Substitutions in a nanobody designed against a BRCT domain-containing protein

The target is a BRCT domain-containing protein from Lactobacillales.

Target sequence: MTEHVKDKKFVITGRLATFSREEAIELIKNKGAMIQPMVTPKTDYLVKGYFQLDLFNEDKKTRKLVLAEQLISKGYPIMIISEHSFLEMMK

Starting nanobody, numbered sequentially along the chain: QVKLQESGGGLVQPGESLTLSCAVSVRGFSRVVMGWYRQAPGKQREMVASITGRGIAEYLDSVKGRFTVSRDNTKNTVKLQMNSLKPEDTAIYYCNALRPLRGRVYDYWGQGTQVTVSS

Co-folded model of the target and the binder:
């Protein structure tokens, strides 16, 4: 089932590989959802883009990703989703 | 009009390999997220692999390490290399395109190609 995303709060982190941040915001708004500039305990979804790989091949963690993982470890129901999962939700 | 055409399905023995191909007729192919889905008899369609316009791939856990998705943006094709095939991989495999355009996401599906791994 396609999820109802109305009133859900989204944060985008990293670069989006297929479409612009502006396009993602438009998709979110058209579904009646909300874009947030930062992760909070009320955030529902963190859309994980990509970063240019550094020399250490580490997981590319932004401040937003670190905050989301910390909140998840405390039991907040934040979901980290891929670009593909995001597009599936925005259909 | 966006058209997707799968090819490369067939009957194989366990442990063998197949390569599926999808020819895609779309403007701006690099701005489309491509995917491979499968549907076994009596089961729901499930995502097997996806690949973004810049080549970032994701996989269903049960196929990681055995399947590889790739795309060629100059030929408008997507391929799924399936190695170490198992009977549980038997399904109709579908090519899918997710196209964000003017504040909406459109999806498009091919007709499917049968993959059968003998028991």
């Amino acid at each position: 089932m396609t999820e109802h995303v109305k009133d859900k709060k989204f944060v985008i982190t990293g670069r989006l590989a297929t479409f612009s941040r502006e396009e993602a915001i438009e998709l979110i708004k058209n579904k009646g959802a909300m874009i947030q500039p930062m992760v909070t305990p009320k955030t529902d979804y963190l859309v994980k883009g990509y970063f240019q790989l550094d020399l250490f091949n580490e997981d590319k963690k932004t401040r937003k990703l670190v905050l989301a993982e910390q909140l998840i470890s405390k039991g907040y129901p934040i979901m980290i989703i891929s670009e593909h999962s995001f597009l599936e939700m925005m259909k | 009009q966006v058209k997707l055409q799968e090819s490369g399905g067939g009957l194989v023995q366990p442990g063998e390999s197949l390569t599926l191909s999808c020819a895609v007729s779309v403007r701006g192919f690099s701005r489309v997220v491509m995917g491979w889905y499968r549907q076994a008899p009596g089961k729901q369609r499930e995502m097997v692999a996806s690949i973004t316009g810049r080549g970032i791939a994701e996989y269903l856990d049960s196929v990681k390490g055995r399947f590889t998705v790739s795309r060629d943006n100059t030929k408008n094709t997507v391929k799924l290399q399936m190695n170490s095939l198992k009977p549980e991989d038997t399904a109709i495999y579908y090519c899918n395109a997710l196209r964000p355009l003017r504040g909406r996401v459109y999806d498009y599906w091919g007709q499917g190609t049968q993959v059968t791994v003998s028991s």

All structures and outcomes here are computed predictions, untested by experiment.

Design 1. Problem: Binder Ser50 rests against target His84, Leu98 against target Leu87, Glu88 and Lys91, and Pro100 against target Phe19 and Leu87. What does Ser50Arg + Leu98Val + Pro100Lys do? Solution: It ranks far worse than the starting design, which remains the parent. No reliable complex is predicted. Two long, charged side chains and a shortened hydrophobic one may disrupt packing, but their effects cannot be separated.

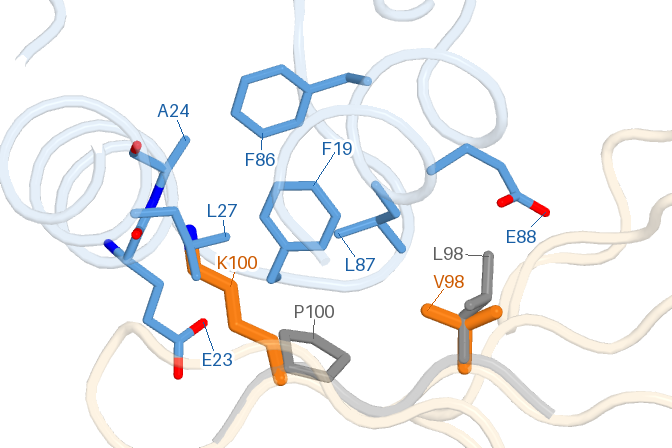
Leu98Val + Pro100Lys overlaid on the parent's pose, with old side chains gray, new ones orange and target residues, including Phe19, Leu87 and Glu88, blue. Throughout, dashed lines are the polar contacts of just the one model drawn; a bond that most other predictions lack is treated as absent in the text.

Design 2. Problem: Binder Thr52 touches target Ala17, and the backbone of binder Gly103 hydrogen-bonds to target Asn30. How does Thr52Ile + Gly103Asn fare? Solution: The calculation strongly disfavors it, and the parent stays. The nanobody cannot be placed with confidence, perhaps because one or both sites lack room for a larger residue.

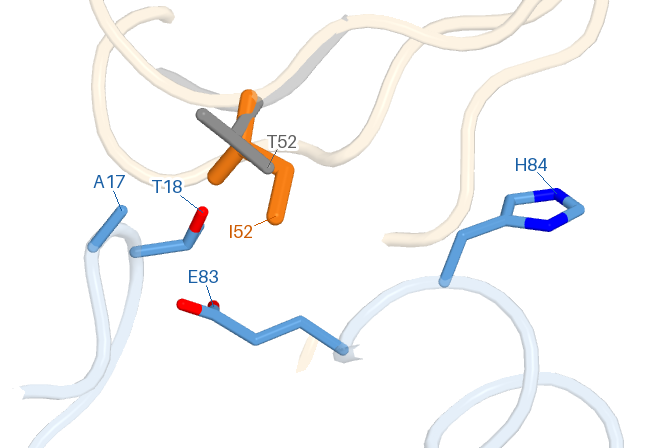
Thr52Ile overlaid on the parent's pose, near target Ala17, Thr18, Glu83 and His84.

Design 3. Problem: Gly28, in the binder's CDR1 loop, makes no lasting contact with the target. What follows from Gly28Asp? Solution: The design ranks better and becomes the parent. Asp28 makes no lasting contact either, so the interface does not explain the gain. Replacing a flexible glycine might steady the loop.

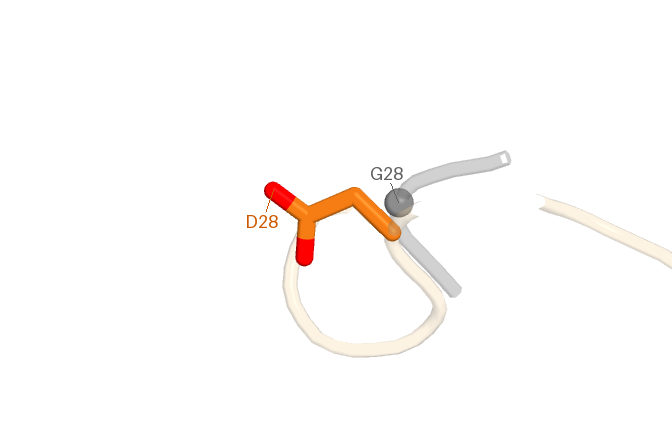
Gly28Asp, with no target residue near enough to show.

Design 4. Problem: Binder Val32 grazes target Thr18, Val33 lies against target Thr18, His84 and Leu87, and Ile56 touches target Tyr50. Where does Val32Asn + Val33Ile + Ile56Gly rank? Solution: It ranks better, and all three substitutions carry forward. Asn32 still grazes Thr18, Gly56 gives up the Tyr50 contact, and Ile33 adds target Glu83 to valine's partners. Isoleucine's extra carbon may fill the space more fully, though no design tests it alone.

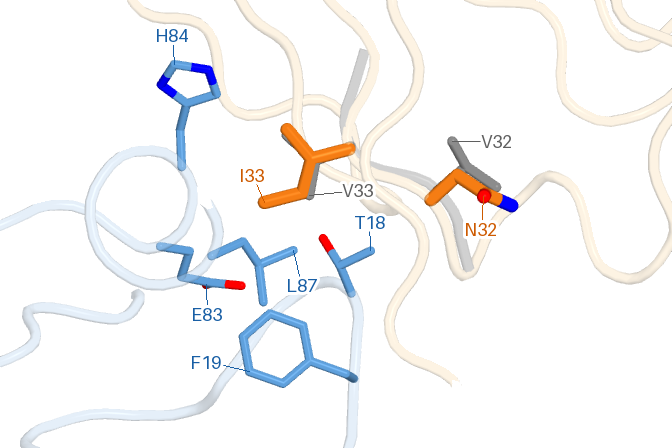
Val32Asn + Val33Ile beside target Thr18, Glu83, His84 and Leu87.

Design 5. Problem: Binder Ser30 brushes target Thr18, while binder Ser50 meets target His84. What is the effect of Ser30Leu + Ser50Thr? Solution: The ranking is about the same, so the parent is kept. Both new residues retain the old contacts, although binder Met47 no longer touches His84. The added bulk finds no new partner, which may explain the tie.

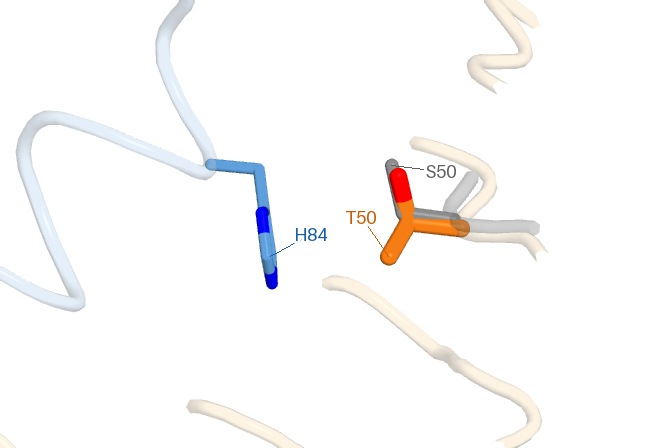
Ser50Thr next to target His84.

Design 6. Problem: Binder Arg54, in CDR2, lies against target Ala17 and Tyr50 and hydrogen-bonds to the latter. Gly103, in CDR3, bonds through its backbone to target Asn30. How does Arg54Lys + Gly103Phe compare? Solution: It ranks worse and is dropped. Lys54 keeps the packing without the hydrogen bond, and Phe103 trades Asn30 for target Glu23 and Glu26. Binder Arg31 gains a hydrogen bond to the backbone of target Thr18, but binder Gly53 loses its bond to that residue and Pro100 leaves target Leu87. The lost contacts may outweigh the new ones.

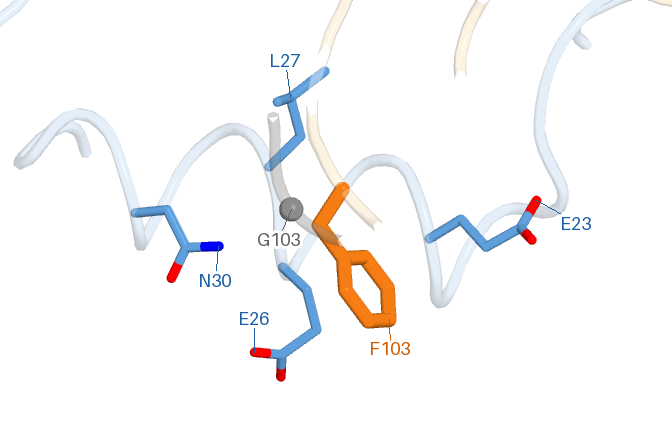
Gly103Phe with target Glu23, Glu26, Leu27 and Asn30.

Design 7. Problem: Binder Leu98, in CDR3, sits against target Leu87, Glu88 and Lys91. What happens with Leu98Phe? Solution: This single substitution ranks far worse, leaving the parent in place. No dependable pose emerges. Both side chains are hydrophobic, so shape is the likely cause: a rigid ring may not fit against the target helix as leucine does.

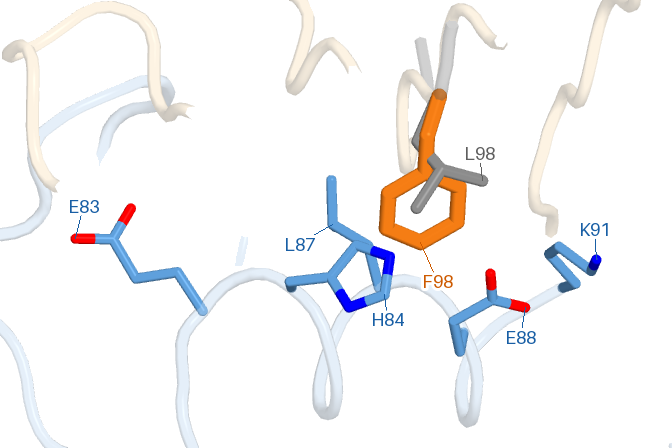
Leu98Phe overlaid on the parent's pose, near target Leu87, Glu88 and Lys91.

Design 8. Problem: Binder Ile33 contacts target Thr18, Glu83, His84 and Leu87, and binder Glu58 hydrogen-bonds to target Ser82. What comes of Ile33Phe + Glu58Ile? Solution: The pair is strongly disfavored and discarded. The binder's placement becomes uncertain. Phenylalanine may overfill its site, and isoleucine's side chain cannot hydrogen-bond, so either could be responsible.

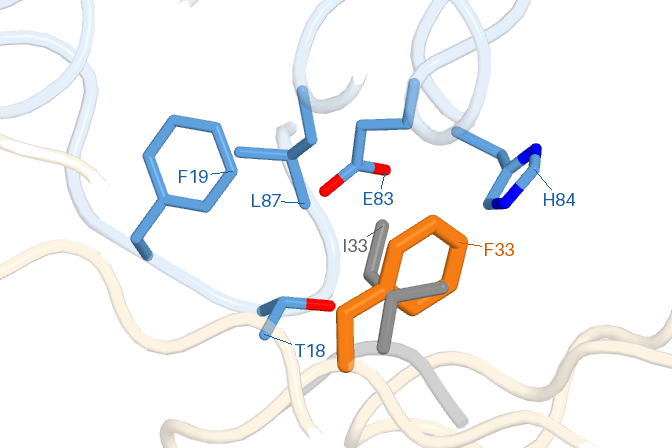
Ile33Phe among target Thr18, Phe19, Glu83, His84 and Leu87.

Design 9. Problem: In the parent, Arg31 forms a salt bridge with target Glu23, and Gly103 has its backbone bond to target Asn30. How does Arg31Leu + Gly103Asn rank? Solution: Far worse than the parent, which stays. There is no trustworthy pose to inspect. Leucine cannot form the salt bridge, but Gly103Asn also appears in design 2 with the same result, making it a suspect.

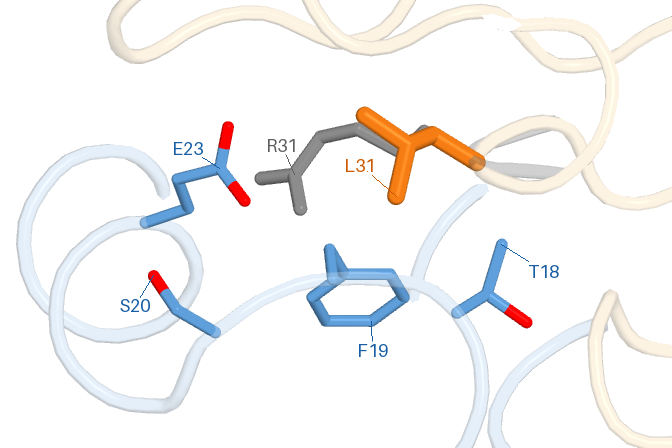
Arg31Leu overlaid on the parent's pose, near target Thr18 and Glu23.

Design 10. Problem: Binder Arg31 pairs with target Glu23, and binder Pro100 touches target Phe19 and Leu87. What does Arg31Lys + Pro100Ala bring? Solution: The calculation favors it, making it the new parent. Lys31 only skims target Thr18, Ala100 keeps just Phe19, and binder Leu98 loses target Lys91. These losses do not explain the gain. Removing proline's backbone constraint might relax CDR3, but neither substitution is tested alone.

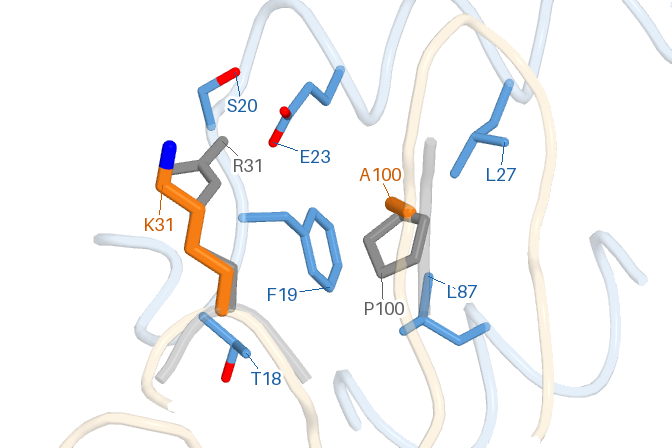
Arg31Lys + Pro100Ala with target Thr18, Phe19, Glu23 and Leu87.

Design 11. Problem: Binder Ser30 lightly touches target Thr18, and binder Gly103 hydrogen-bonds to target Asn30. How does Ser30Pro + Gly103Leu do? Solution: It ranks worse and is not kept. Pro30 has no stable contact, and Leu103 leans on target Glu26 and Leu27 without the Asn30 bond. Binder Ile33 also loses target Leu87, Gly53 its bond to target Thr18, and Val105 its contact with target Leu27. Such scattered losses suggest that the binder shifts on the target.

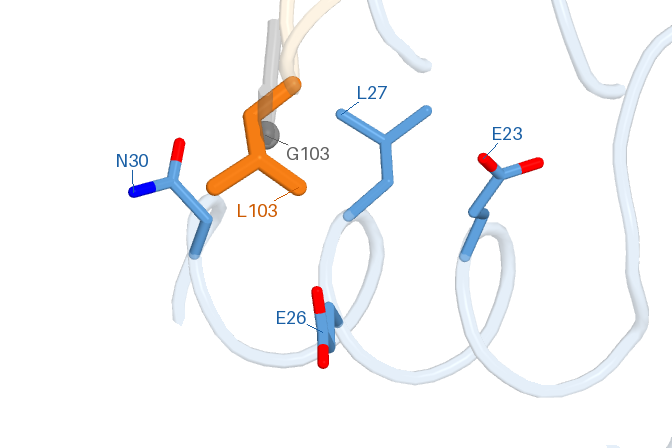
Gly103Leu beside target Glu26, Leu27 and Asn30.

Design 12. Problem: Binder Gly103 meets target Asn30 through a backbone hydrogen bond. What does Gly103Met do by itself? Solution: It is strongly disfavored, and the parent stands. Met103 keeps the bond and adds packing against target Glu26 and Asn30, so the contacts do not account for the result. Glycine may allow a loop shape that a side chain strains.

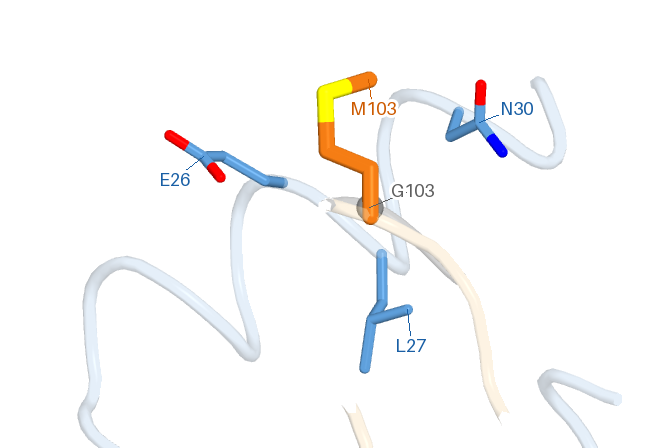
Gly103Met with target Glu26, Leu27 and Asn30.

Design 13. Problem: Binder Ser30, in CDR1, just reaches target Thr18. Where does Ser30Thr land? Solution: Roughly level with the parent, which is retained. Thr30 makes the same glancing contact, suggesting that an extra methyl group matters little at this edge of the interface.

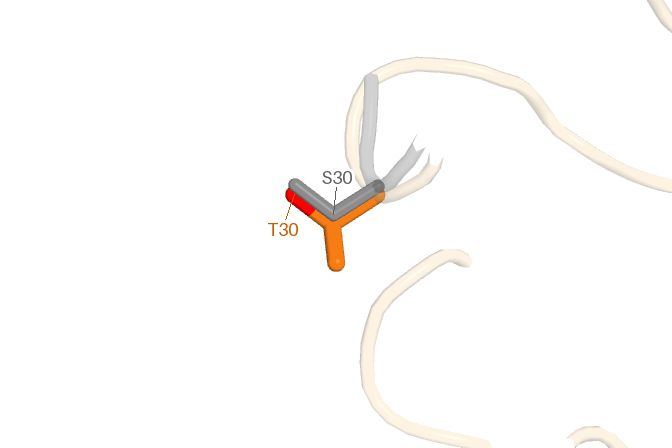
Ser30Thr, with no target residue near enough to show.

Design 14. Problem: Binder Ser30 grazes target Thr18, Ser50 meets target His84, and Leu98 rests on target Leu87 and Glu88. What results from Ser30Arg + Ser50Thr + Leu98Pro? Solution: The design ranks far worse and is set aside. Arg30 finds no steady partner, Thr50 keeps His84, and Pro98 touches target Leu87 and Lys91 but not Glu88. Binder Ile33 loses target Glu83, and binder Gly53 its bond to Thr18. Proline may distort CDR3, a plausible but unproven cause given that Ser50Thr is tolerated in design 5.

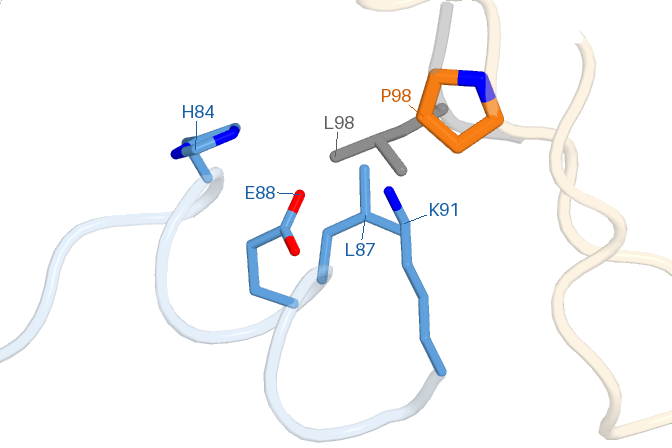
Leu98Pro facing target His84, Leu87, Glu88 and Lys91.

Design 15. Problem: Binder Thr52 touches target Ala17, while binder Val105 nestles among target Leu27, Leu87, Met90 and Lys91. How does Thr52Asn + Val105Gln fare? Solution: The calculation strongly disfavors it, so the parent continues. No convincing complex forms in the prediction. A polar amide probably suits valine's largely hydrophobic site poorly, though Thr52Asn may contribute.

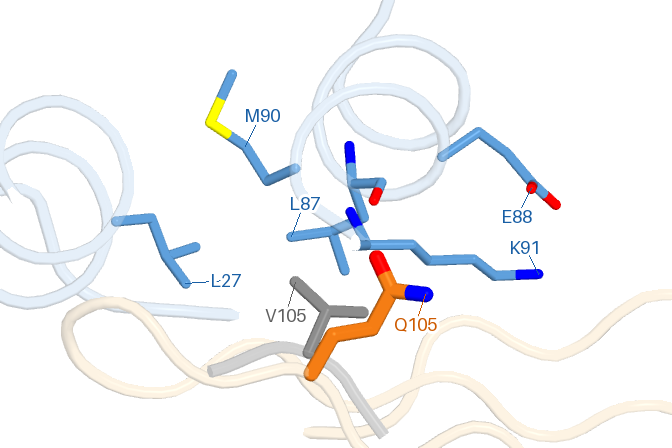
Val105Gln overlaid on the parent's pose, among target Leu27, Leu87, Met90 and Lys91.

Design 16. Problem: With binder Thr52 against target Ala17 and binder Gly103 bonded to target Asn30, what does Thr52Tyr + Gly103Ala do? Solution: It ranks worse, and neither substitution is kept. Tyr52 contacts target Ala17, Glu83 and His84 and hydrogen-bonds to the His84 backbone, while binder Ser50 also gains a bond to His84. However, Ala103 only brushes target Glu26, Leu27 and Asn30, binder Ile33 loses Glu83, and binder Gly53 and Arg54 lose their bonds to target Thr18 and Tyr50, respectively. The ring may displace CDR2, and losing Gly103 may add to the cost.

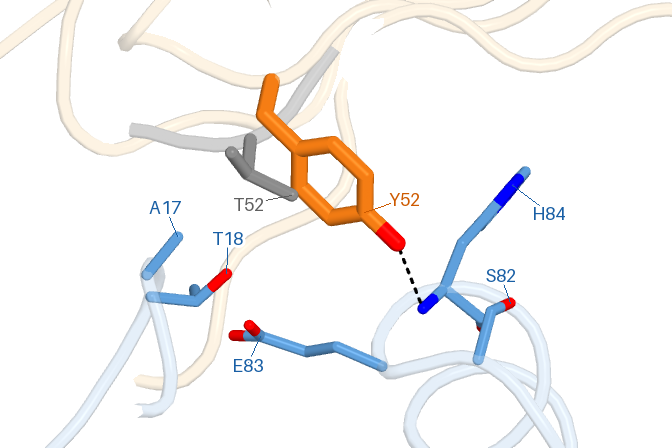
Thr52Tyr near target Ala17, Thr18, Glu83 and His84.

Design 17. Problem: The backbone of binder Gly53 hydrogen-bonds to target Thr18, and binder Ala100 touches target Phe19. How does Gly53Pro + Ala100Val compare? Solution: The pair ranks worse, and the parent remains. Val100 reaches target Phe19, Glu23, Leu27 and Leu87, but Pro53 touches Thr18 without the bond, and binder Thr52 loses target Ala17. Proline, rigid and lacking a backbone NH, may cost more than any benefit from valine's packing.

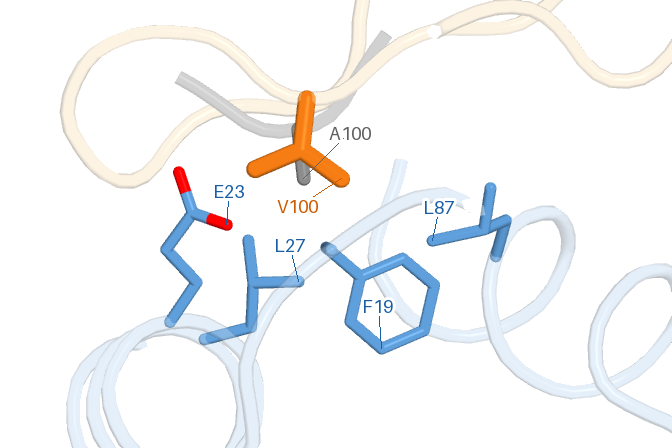
Ala100Val with target Phe19, Glu23, Leu27 and Leu87.

The best overall is design 10, which carries Gly28Asp + Arg31Lys + Val32Asn + Val33Ile + Ile56Gly + Pro100Ala. It ranks far better than the start, and its interface is predicted with confidence.

Final sequence: QVKLQESGGGLVQPGESLTLSCAVSVRDFSKNIMGWYRQAPGKQREMVASITGRGGAEYLDSVKGRFTVSRDNTKNTVKLQMNSLKPEDTAIYYCNALRALRGRVYDYWGQGTQVTVSS

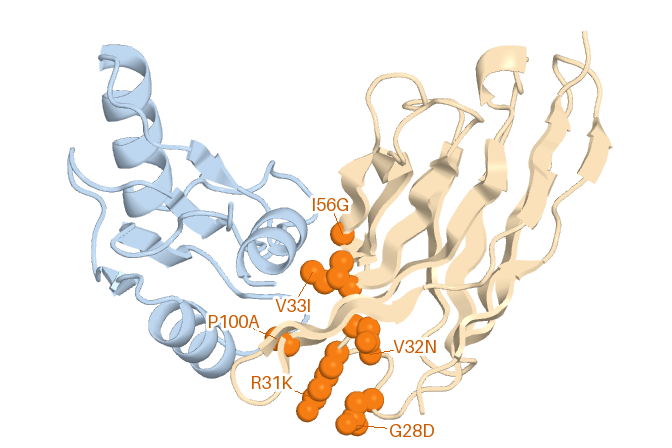
The final complex, with the target pale blue, the binder pale orange and side chains that differ from the start as orange spheres.

Against this target, the predictions favor medium-sized aliphatic side chains around target Leu87, supplied by binder Ile33, Leu98 and Val105, with a small Ala100 beside target Phe19. Binder Met47 and Ser50 cover target His84, and Thr52 meets target Ala17. Hydrogen bonds surround this core, from binder Tyr37 to target His84 and Glu88, Arg54 to target Tyr50, Glu58 to target Ser82, and the backbones of Gly53 and Gly103 to target Thr18 and Asn30, respectively. Binder Asp107 adds a salt bridge to target Lys91, though it and Tyr37 are never varied. Away from the contacts, aspartate is favored over glycine at binder position 28.

The calculation disfavors every design that replaces binder Thr52, Leu98 or Gly103, with the clearest evidence from the single substitutions Leu98Phe and Gly103Met. Combined substitutions also caution against an aromatic ring at binder position 33, proline at 53 and a polar side chain at 105. Overall, the predictions favor a close fit that preserves these two glycines and their backbone hydrogen bonds over bulkier residues that simply touch more of the target.